User: The target is YcfA-like protein.

Target sequence: MQTFALCLYQAVGKEVKNMPTKEIKQLIKRLEKAGLECRTTKKNHILVYLDGKLIATLPSTPSDRRSILNALSHIRAHGIEI

Starting antibody Fv, numbered sequentially along each chain: VH: EVQLQESGPSLVKPSQTLSLTCSVTGDSITSQAWSWIRKFPGNKLEYMGYINYDGDTEYHPSLKSRISITRDTSKNQYYLQLNSVTTEDTATYYCASNTGSVWGAGTTVTVSS VL: DIVLTQSPATLSVTPGDSVSLSCRASQSIVNRLHWYQQKSHESPRLLIKYAKMSESGIPSRFSGSGSGTDFTLSINSVETEDFGMYFCQQALKKIRTFGGGTKLEIK

Backbone model:
């Protein structure tokens, strides 16, 4: 059961390199509405740019909460309300 | 320390093409976005456009038909080309990081017969 | 096509005075407002970014305030090296726009 679910997760991620989870996709939409540019890397990390300069990196899954909180802290330091 | 320096002609005739070079040291031009900005006589500043870290460009709508911003990553330079100039293009031209943190010294270009 | 209106056009002061420069946007730009100084024969210098955030190396007498459409650059106790032009810039849209500038000059 768990192995089959992991295989489906891996196959989906492998087929679409730009497939972050729904929670991360919604965060990206909020950032883009706030005027930030987000780009997904080949490793499914999300690069967050402001004025053409990288200011933060998001993980592709919400389970890496430390990285998410750190990235949000950097973004909020620029006065962006998230 | 990041430094930018503009180079190119100081005099261009009407209908010709203005070509400027920005040389970047202390940073890779693929690390961020870089812009061209000009200051007209009378202290009016105009943002002309930028080239992004990946090479994508955006241009001021009034210039879009005659402007081109390009780069050469091996030389760490980016360029302004402005076609069909008129005397109204007489200005001091600056290259700058798109964050506004770093500016070149500026180069004054006169468009005159 | 976001228009920035700076006022006053010229501000004449004595060193030691405290001053405020106004920038108003034709529509909300949230906090995407930068302030630049340009002295004679020099390039523009970024002072304040994102309305309130001081650029590295900028003296603490410079501060920014405001959000939305109304923004202020404050200079507490103007020094002789502060005279020159001050420009605001909106950075909400990909193509930035600048205000017309305020000239800070000695009385």
């Amino acid at each position: 059961m768990q192995t089959f679910a992991l295989c489906l997760y891996q196959a989906v991620g492998k087929e679409v390199k730009n497939m972050p989870t729904k929670e991360i996709k919604q965060l990206i939409k909020r950032l883009e509405k706030a005027g930030l540019e987000c780009r997904t890397t080949k490793k499914n990390h999300i690069l967050v740019y402001l004025d053409g300069k990288l200011i933060a990196t998001l993980p592709s899954t919400p389970s890496d909460r430390r990285s998410i909180l750190n990235a949000l802290s950097h973004i909020r330091a620029h006065g962006i309300e998230i | 320390e990041v430094q930018l320096q503009e180079s190119g002609p100081s005099l261009v005739k009407p209908s010709q093409t203005l070509s400027l070079t920005c040389s970047v040291t202390g940073d890779s031009i693929t690390s961020q976005a870089w812009s061209w900005i000009r200051k007209f006589p009378g202290n009016k500043l105009e943002y002309m456009g930028y080239i992004n870290y990946d090479g994508d460009t955006e241009y001021h709508p009034s210039l879009k038909s005659r402007i081109s911003i390009t780069r050469d990553t091996s030389k760490n330079q980016y360029y302004l080309q402005l076609n069909s100039v008129t005397t109204e293009d007489t200005a001091t031209y600056y290259c700058a990081s798109n964050t506004g943190s770093v500016w070149g010294a500026g180069t004054t270009v006169t468009v005159s017969s | 096509d976001i228009v920035l209106t700076q006022s006053p056009a010229t501000l004449s002061v004595t060193p030691g005075d405290s001053v405020s420069l106004s920038c108003r946007a034709s529509q909300s730009i949230v906090n995407r407002l930068h302030w630049y100084q340009q002295k004679s024969h020099e390039s523009p210098r970024l002072l304040i970014k994102y309305a309130k955030m001081s650029e590295s190396g900028i003296p603490s007498r410079f501060s920014g305030s405001g959000s939305g459409t109304d923004f202020t650059l404050s200079i507490n106790s103007v020094e002789t090296e502060d005279f020159g032009m001050y420009f605001c810039q909106q950075a909400l849209k990909k193509i930035r726009t600048f205000g017309g500038g305020t000239k800070l000059e000695i009385k």

Model: All structures and binding effects here are predictions, presumably reasonable guesses rather than measurements.

User: What about heavy-chain Asn98→Asp and Gly100→Tyr, in CDR-H3? Asn98 grazes target Asp51, and Gly100 makes no steady contact.

Model: The predicted effect is strongly negative, with no reliable pose. Asp98 may repel target Asp51, though the two swaps cannot be separated here.

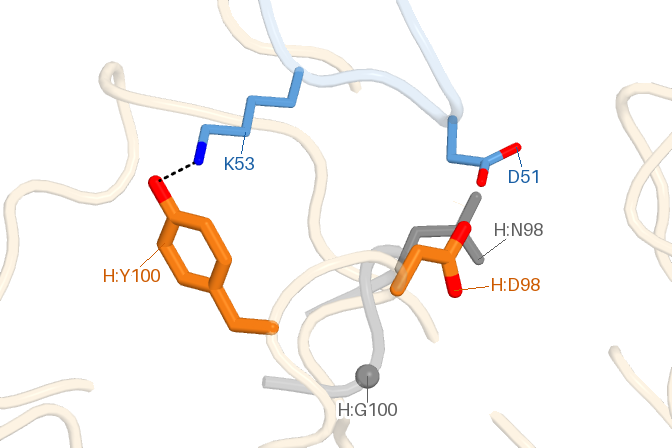
Heavy-chain Asn98→Asp and Gly100→Tyr near target Asp51 and Lys53, with old side chains gray, new ones orange and target residues blue. The close-ups each come from a single predicted structure, whose polar contacts are dashed; the description keeps to bonds found in a majority of the models.

User: And light-chain Asn31→Leu with His34→Asn? Asn31 hydrogen-bonds to the target backbone at His78 and Gly79, while His34 brushes target Asp51.

Model: The modelled interaction is about unchanged, so the starting design stays. Leu31 rests against target Gly79, Asn34 makes no steady contact, and light-chain Tyr50 loses its hydrogen bond to target Asp51. Packing may offset the lost bonds.

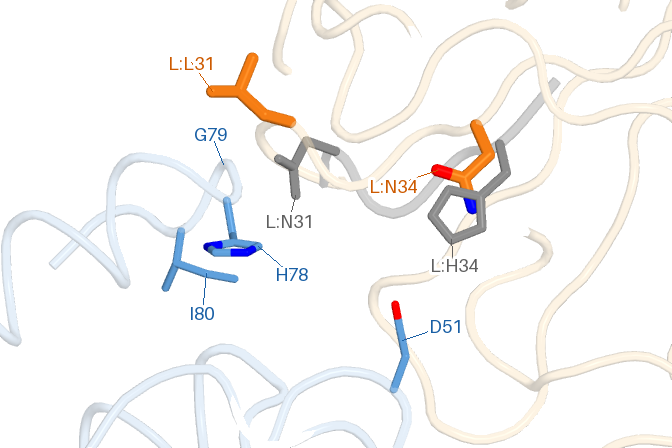
Light-chain Asn31→Leu and His34→Asn near target Asp51, His78, Gly79 and Ile80.

User: Heavy-chain Tyr53 hydrogen-bonds to target Glu37 and lies against it, Tyr49 and Gly52. Light-chain Arg32 bonds to target Ala34's backbone. What do Tyr53→Trp and Arg32→Leu do?

Model: The modelled interaction gets weaker, and no dependable pose emerges. Tryptophan may be too bulky, and leucine's side chain cannot hydrogen-bond.

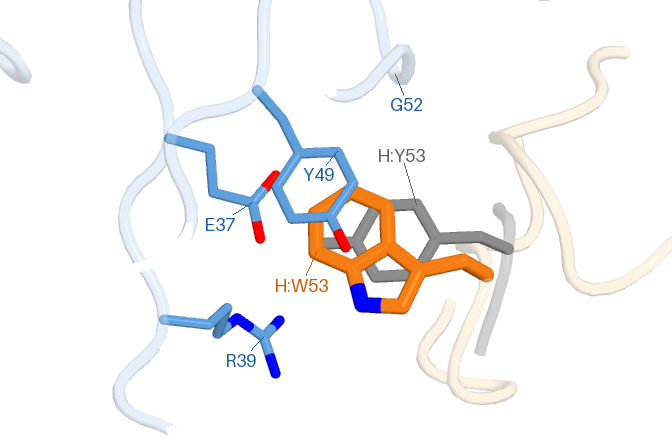
Heavy-chain Tyr53→Trp near target Glu37, Arg39, Tyr49 and Gly52.

User: How about heavy-chain Tyr53→Phe, at that same spot, with Thr99→Ala? Thr99 leans on target Lys53.

Model: The predicted effect is positive, making this mutant the best design so far. Phe53 gives up the hydrogen bond but keeps the packing and adds target Arg39. Ala99 still meets target Lys53, though heavy-chain Gln32 no longer does. The ring seems to matter more than its hydroxyl, but either swap could supply the gain.

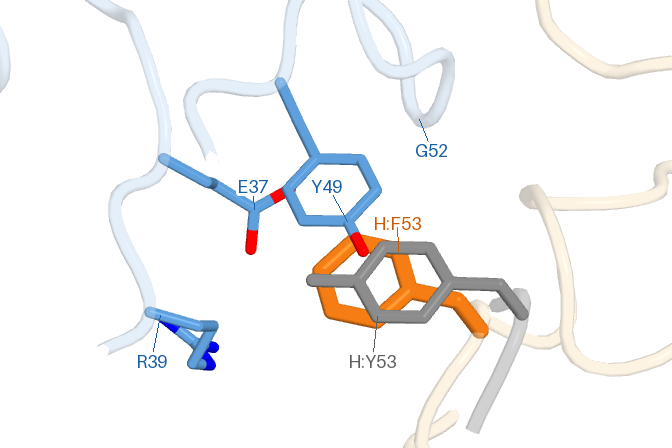
Heavy-chain Tyr53→Phe near target Glu37, Arg39, Tyr49 and Gly52.

User: What of heavy-chain Asn98→Trp with light-chain Asn31→Tyr? Asn98 skims target Asp51, and Asn31 bonds to target His78's backbone.

Model: The modelled interaction gets much weaker, leaving the pose uncertain. One or both rings may crowd a site that held a small polar residue.

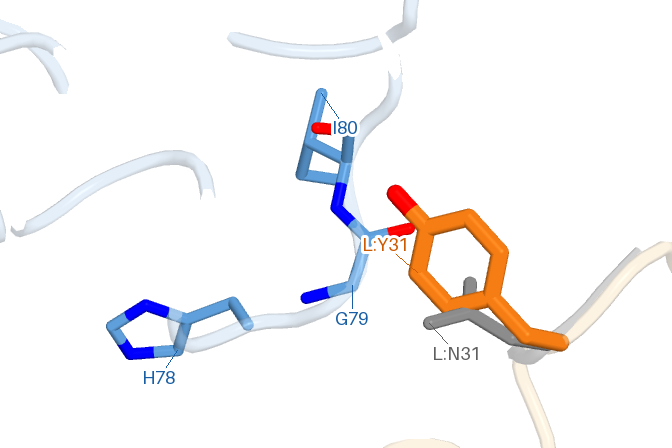
Light-chain Asn31→Tyr, laid onto the earlier design's pose, near target His78, Gly79 and Ile80.

User: And heavy-chain Gly100→Tyr with Ser101→His? Gly100 has no steady partner, and Ser101 grazes target Lys53.

Model: The modelled interaction gets stronger, and this becomes the best design so far. Tyr100 lies against target Lys53 and hydrogen-bonds to it, while His101 brushes target Asp51. Heavy-chain Ala33 shifts its backbone bond from target Gly52 to Asp51, heavy-chain Asn98 settles against that aspartate, and heavy-chain Asp56 gains a salt bridge to target Arg39. Light-chain Asn31 loses its bond to target His78.

A ring along lysine's long side chain plausibly helps, though neither swap is isolated. It also points to Asp98 as the trouble in the first mutant.

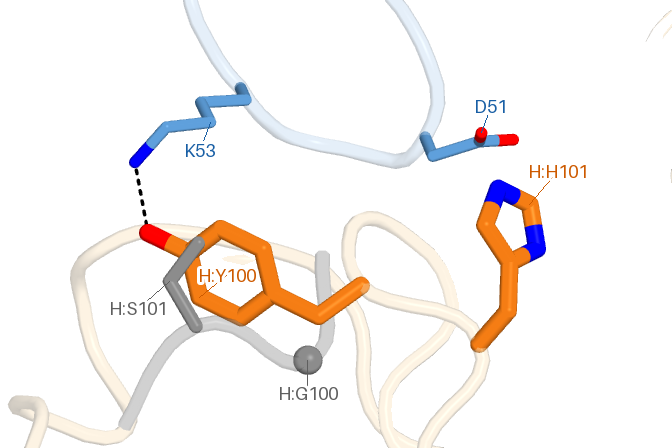
Heavy-chain Gly100→Tyr and Ser101→His near target Asp51 and Lys53.

User: Heavy-chain Ala99 and Tyr100 both touch target Lys53. What happens with Ala99→Asp and Tyr100→Gly?

Model: A large negative effect is predicted. Asp99 forms a salt bridge with target Lys53, but Gly100 loses contact and heavy-chain Ala33's bond returns to target Gly52. The charge pair apparently cannot replace the ring.

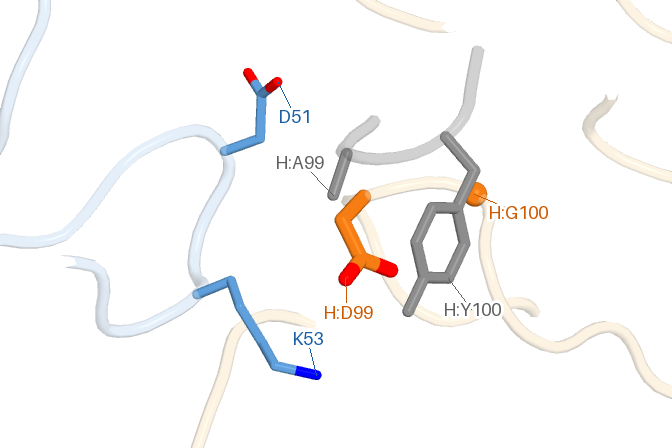
Heavy-chain Ala99→Asp and Tyr100→Gly near target Asp51 and Lys53.

User: What about heavy-chain Asp54→Met and Tyr100→Asp? Asp54 has a salt bridge to target Arg39, and Tyr100 holds target Lys53.

Model: The modelled interaction weakens sharply, with no trustworthy pose. Removing a charge pair and a packing ring together probably costs too much.

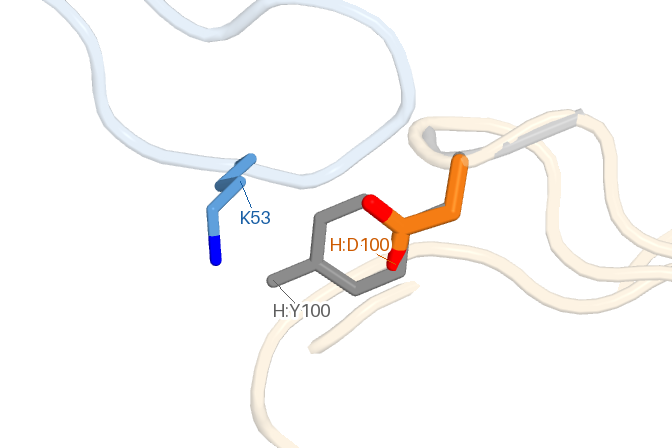
Heavy-chain Tyr100→Asp, laid onto the earlier design's pose, near target Lys53.

User: And heavy-chain Phe53→Tyr with light-chain Asn31→Ser? Phe53 covers target Arg39, Tyr49 and Gly52. Asn31 now bonds to target Gly79's backbone and touches Glu81.

Model: The predicted effect is negative. Tyr53 hydrogen-bonds to target Glu37 and Arg39, and Ser31 to target Glu81, but the Gly79 bond disappears, as does heavy-chain Asp56's salt bridge. The hydroxyl may compete with that aspartate for target Arg39.

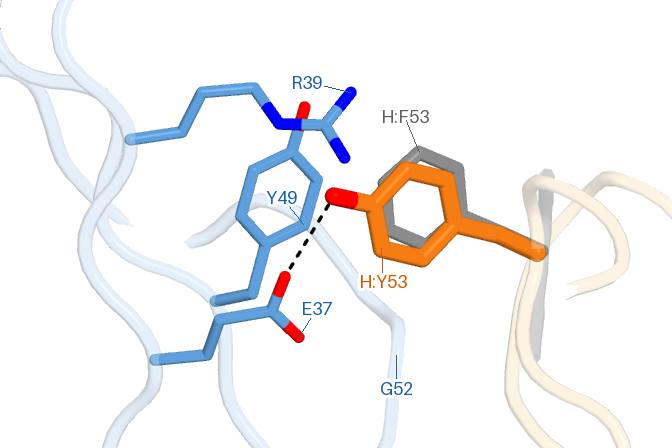
Heavy-chain Phe53→Tyr near target Glu37, Arg39, Tyr49 and Gly52.

User: Heavy-chain Asp54 pairs with target Arg39, and light-chain Arg96 with target Asp51. How do Asp54→Glu and Arg96→Tyr fare?

Model: The modelled interaction gets far weaker. Glu54 keeps the salt bridge and Tyr96 hydrogen-bonds to target Asp51, but heavy-chain Asn52 loses its bond to target Glu37. The longer acid or the rigid ring may disturb the fit.

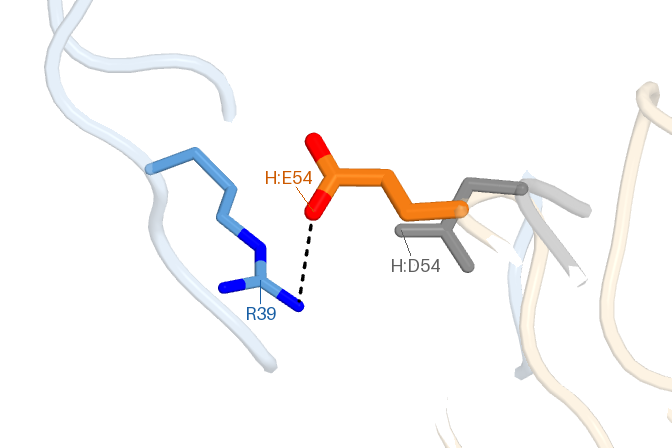
Heavy-chain Asp54→Glu near target Arg39.

User: What about heavy-chain Asn98→Phe with light-chain Asn31→Arg? Asn98 sits against target Asp51, and Asn31 contacts target Gly79 and Glu81.

Model: The predicted effect is heavily negative, and no pose is convincing. Every mutant replacing Asn98 has lost its pose, suggesting little tolerance for bulk or negative charge there, although each carries a second swap.

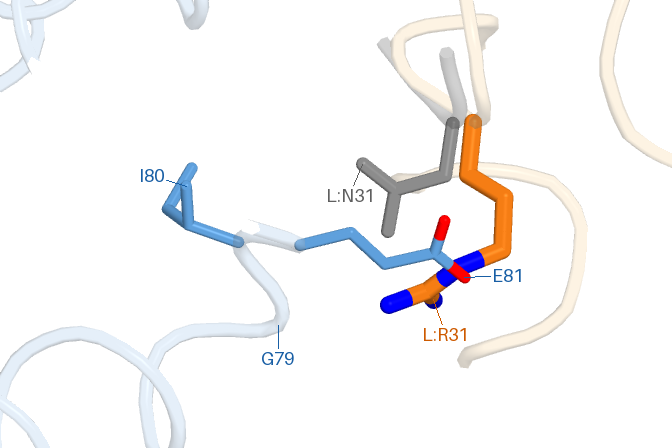
Light-chain Asn31→Arg, laid onto the earlier design's pose, near target Gly79, Ile80 and Glu81.

User: And heavy-chain Ala99→Ser with light-chain Leu92→Phe? Ala99 touches target Lys53, and Leu92 rests on target Ala34, in a helix.

Model: The modelled interaction gets weaker. Ser99 keeps its contact, but Phe92 leaves target Ala34 and only skims Lys33. Heavy-chain Tyr100 stops packing on target Lys53, and heavy-chain Asp56 loses its salt bridge, suggesting a wider loosening.

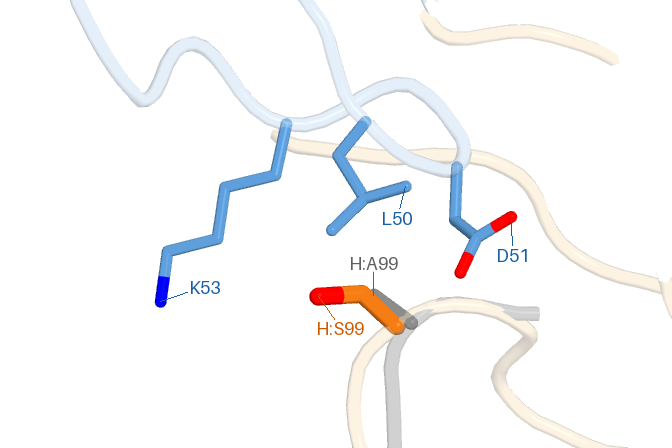
Heavy-chain Ala99→Ser near target Leu50, Asp51 and Lys53.

User: How about heavy-chain Asp54→Ser and light-chain Tyr50→Pro? Asp54 pairs with target Arg39, and Tyr50 spans target His78, Gly79 and Ile80.

Model: The predicted effect is negative. Ser54 holds target Arg39 by just a hydrogen bond, Pro50 scarcely reaches target Gly79, and light-chain Arg32 loses its bond to target Ala34. Lost charge and lost aromatic surface could both contribute.

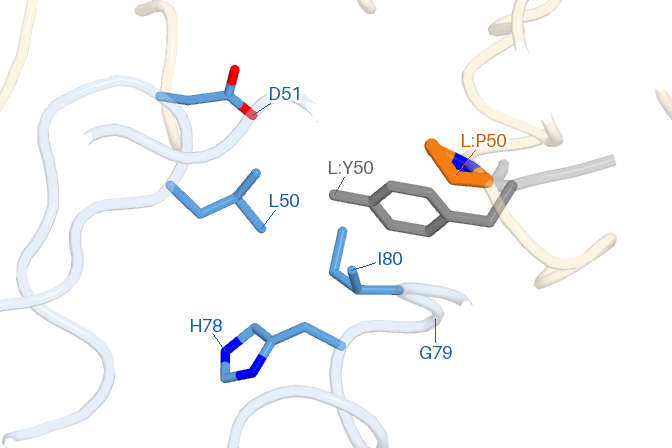
Light-chain Tyr50→Pro near target Leu50, Asp51, His78, Gly79 and Ile80.

User: What of heavy-chain Phe53→Tyr with light-chain Asn31→Leu? The old residues meet target Arg39, Tyr49 and Gly52, and target Gly79 and Glu81, respectively.

Model: The modelled interaction gets much weaker. Tyr53 again bonds to target Glu37 and Arg39, Leu31 touches only target Glu81, and light-chain Tyr50 trades target Ile80 for Leu50. This mutant differs from the Ser31 one only at light-chain position 31, so a polar residue seems preferable beside target Glu81. Leucine was tolerated earlier, when it lay against target Gly79 instead.

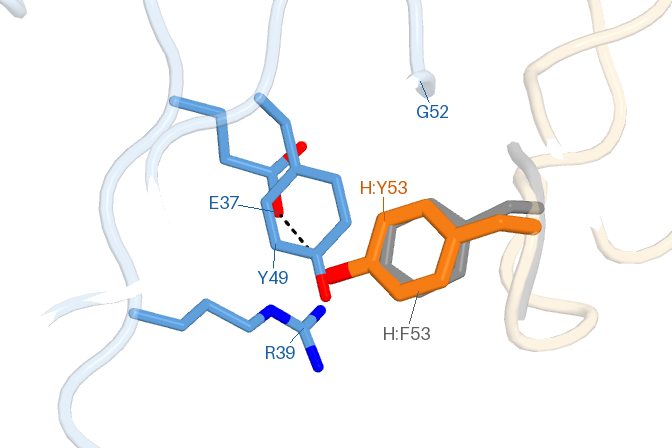
Heavy-chain Phe53→Tyr near target Glu37, Arg39, Tyr49 and Gly52.

User: And light-chain Val30→His with Arg96→Lys? Val30 grazes target Glu81, and Arg96 has a salt bridge to target Asp51.

Model: The predicted effect is roughly neutral, so the best design so far stands. His30 brushes target Lys33 and Glu81, and Lys96 makes no steady contact. That bridge may be dispensable, perhaps because light-chain Arg32 also pairs with target Asp51.

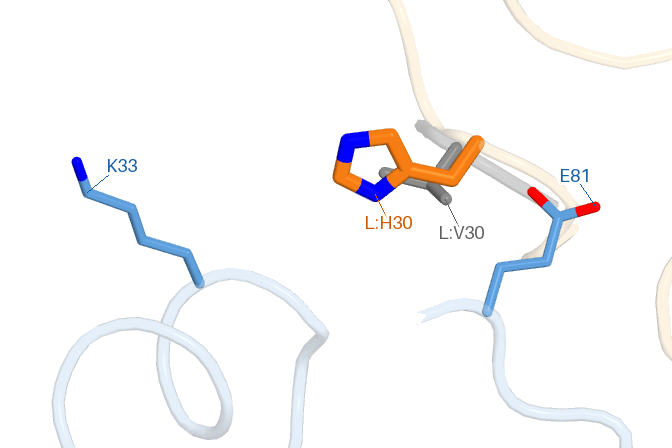
Light-chain Val30→His near target Lys33 and Glu81.

User: What do heavy-chain Asp27→Glu and Phe53→Ser do? Asp27 just reaches target Lys53, and Phe53 lies on target Arg39, Tyr49 and Gly52.

Model: The predicted effect is strongly negative. Glu27 gains a salt bridge to target Lys53, but Ser53 offers only a hydrogen bond to target Gly52's backbone, and heavy-chain Asp56's bridge goes. Losing the ring's packing is the likelier cause.

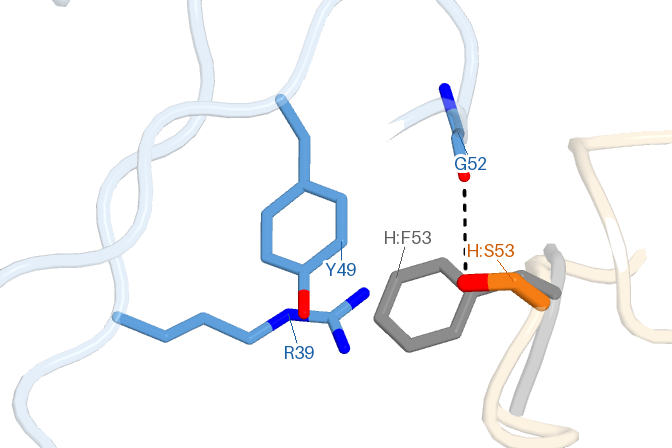
Heavy-chain Phe53→Ser near target Arg39, Tyr49 and Gly52.

User: Which design is best overall?

Model: The one carrying heavy-chain Tyr53→Phe, Thr99→Ala, Gly100→Tyr and Ser101→His. Its modelled interaction is far stronger than the starting design's, with moderate confidence in the interface.

Its sequence: VH: EVQLQESGPSLVKPSQTLSLTCSVTGDSITSQAWSWIRKFPGNKLEYMGYINFDGDTEYHPSLKSRISITRDTSKNQYYLQLNSVTTEDTATYYCASNAYHVWGAGTTVTVSS VL: DIVLTQSPATLSVTPGDSVSLSCRASQSIVNRLHWYQQKSHESPRLLIKYAKMSESGIPSRFSGSGSGTDFTLSINSVETEDFGMYFCQQALKKIRTFGGGTKLEIK

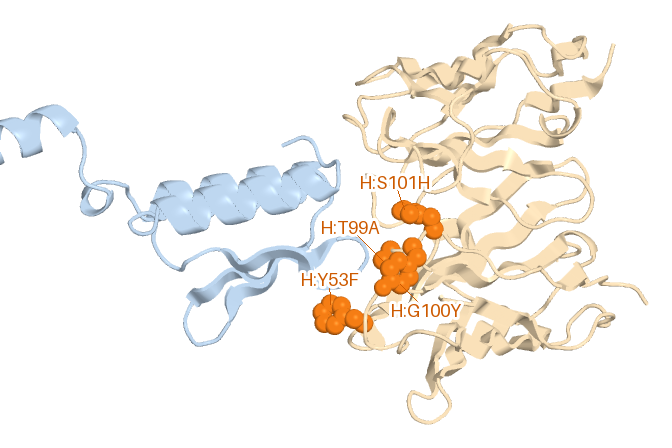
The whole final complex, with the target pale blue, the binder pale orange and side chains that differ from the start as orange spheres.

User: What does this target want from a binder?

Model: Mostly from paired swaps, the predictions favor three aromatic contacts: heavy-chain Phe53 on target Arg39, Tyr49 and Gly52; heavy-chain Tyr100, beside a small Ala99, on target Lys53; and light-chain Tyr50 across target His78 to Ile80.

Around these, they favor short acids at heavy-chain 54 and 56 for target Arg39, and asparagines at heavy-chain 52 and 98 for target Glu37 and Asp51. They also favor light-chain Asn31 by target Gly79 and Glu81, light-chain Arg32 bridging target Ala34 and Asp51, and light-chain Leu92 on target Ala34.

They discourage bulk or negative charge at heavy-chain 98, large side chains at light-chain 31, and giving up a well-packed ring for a new salt bridge or hydrogen bond.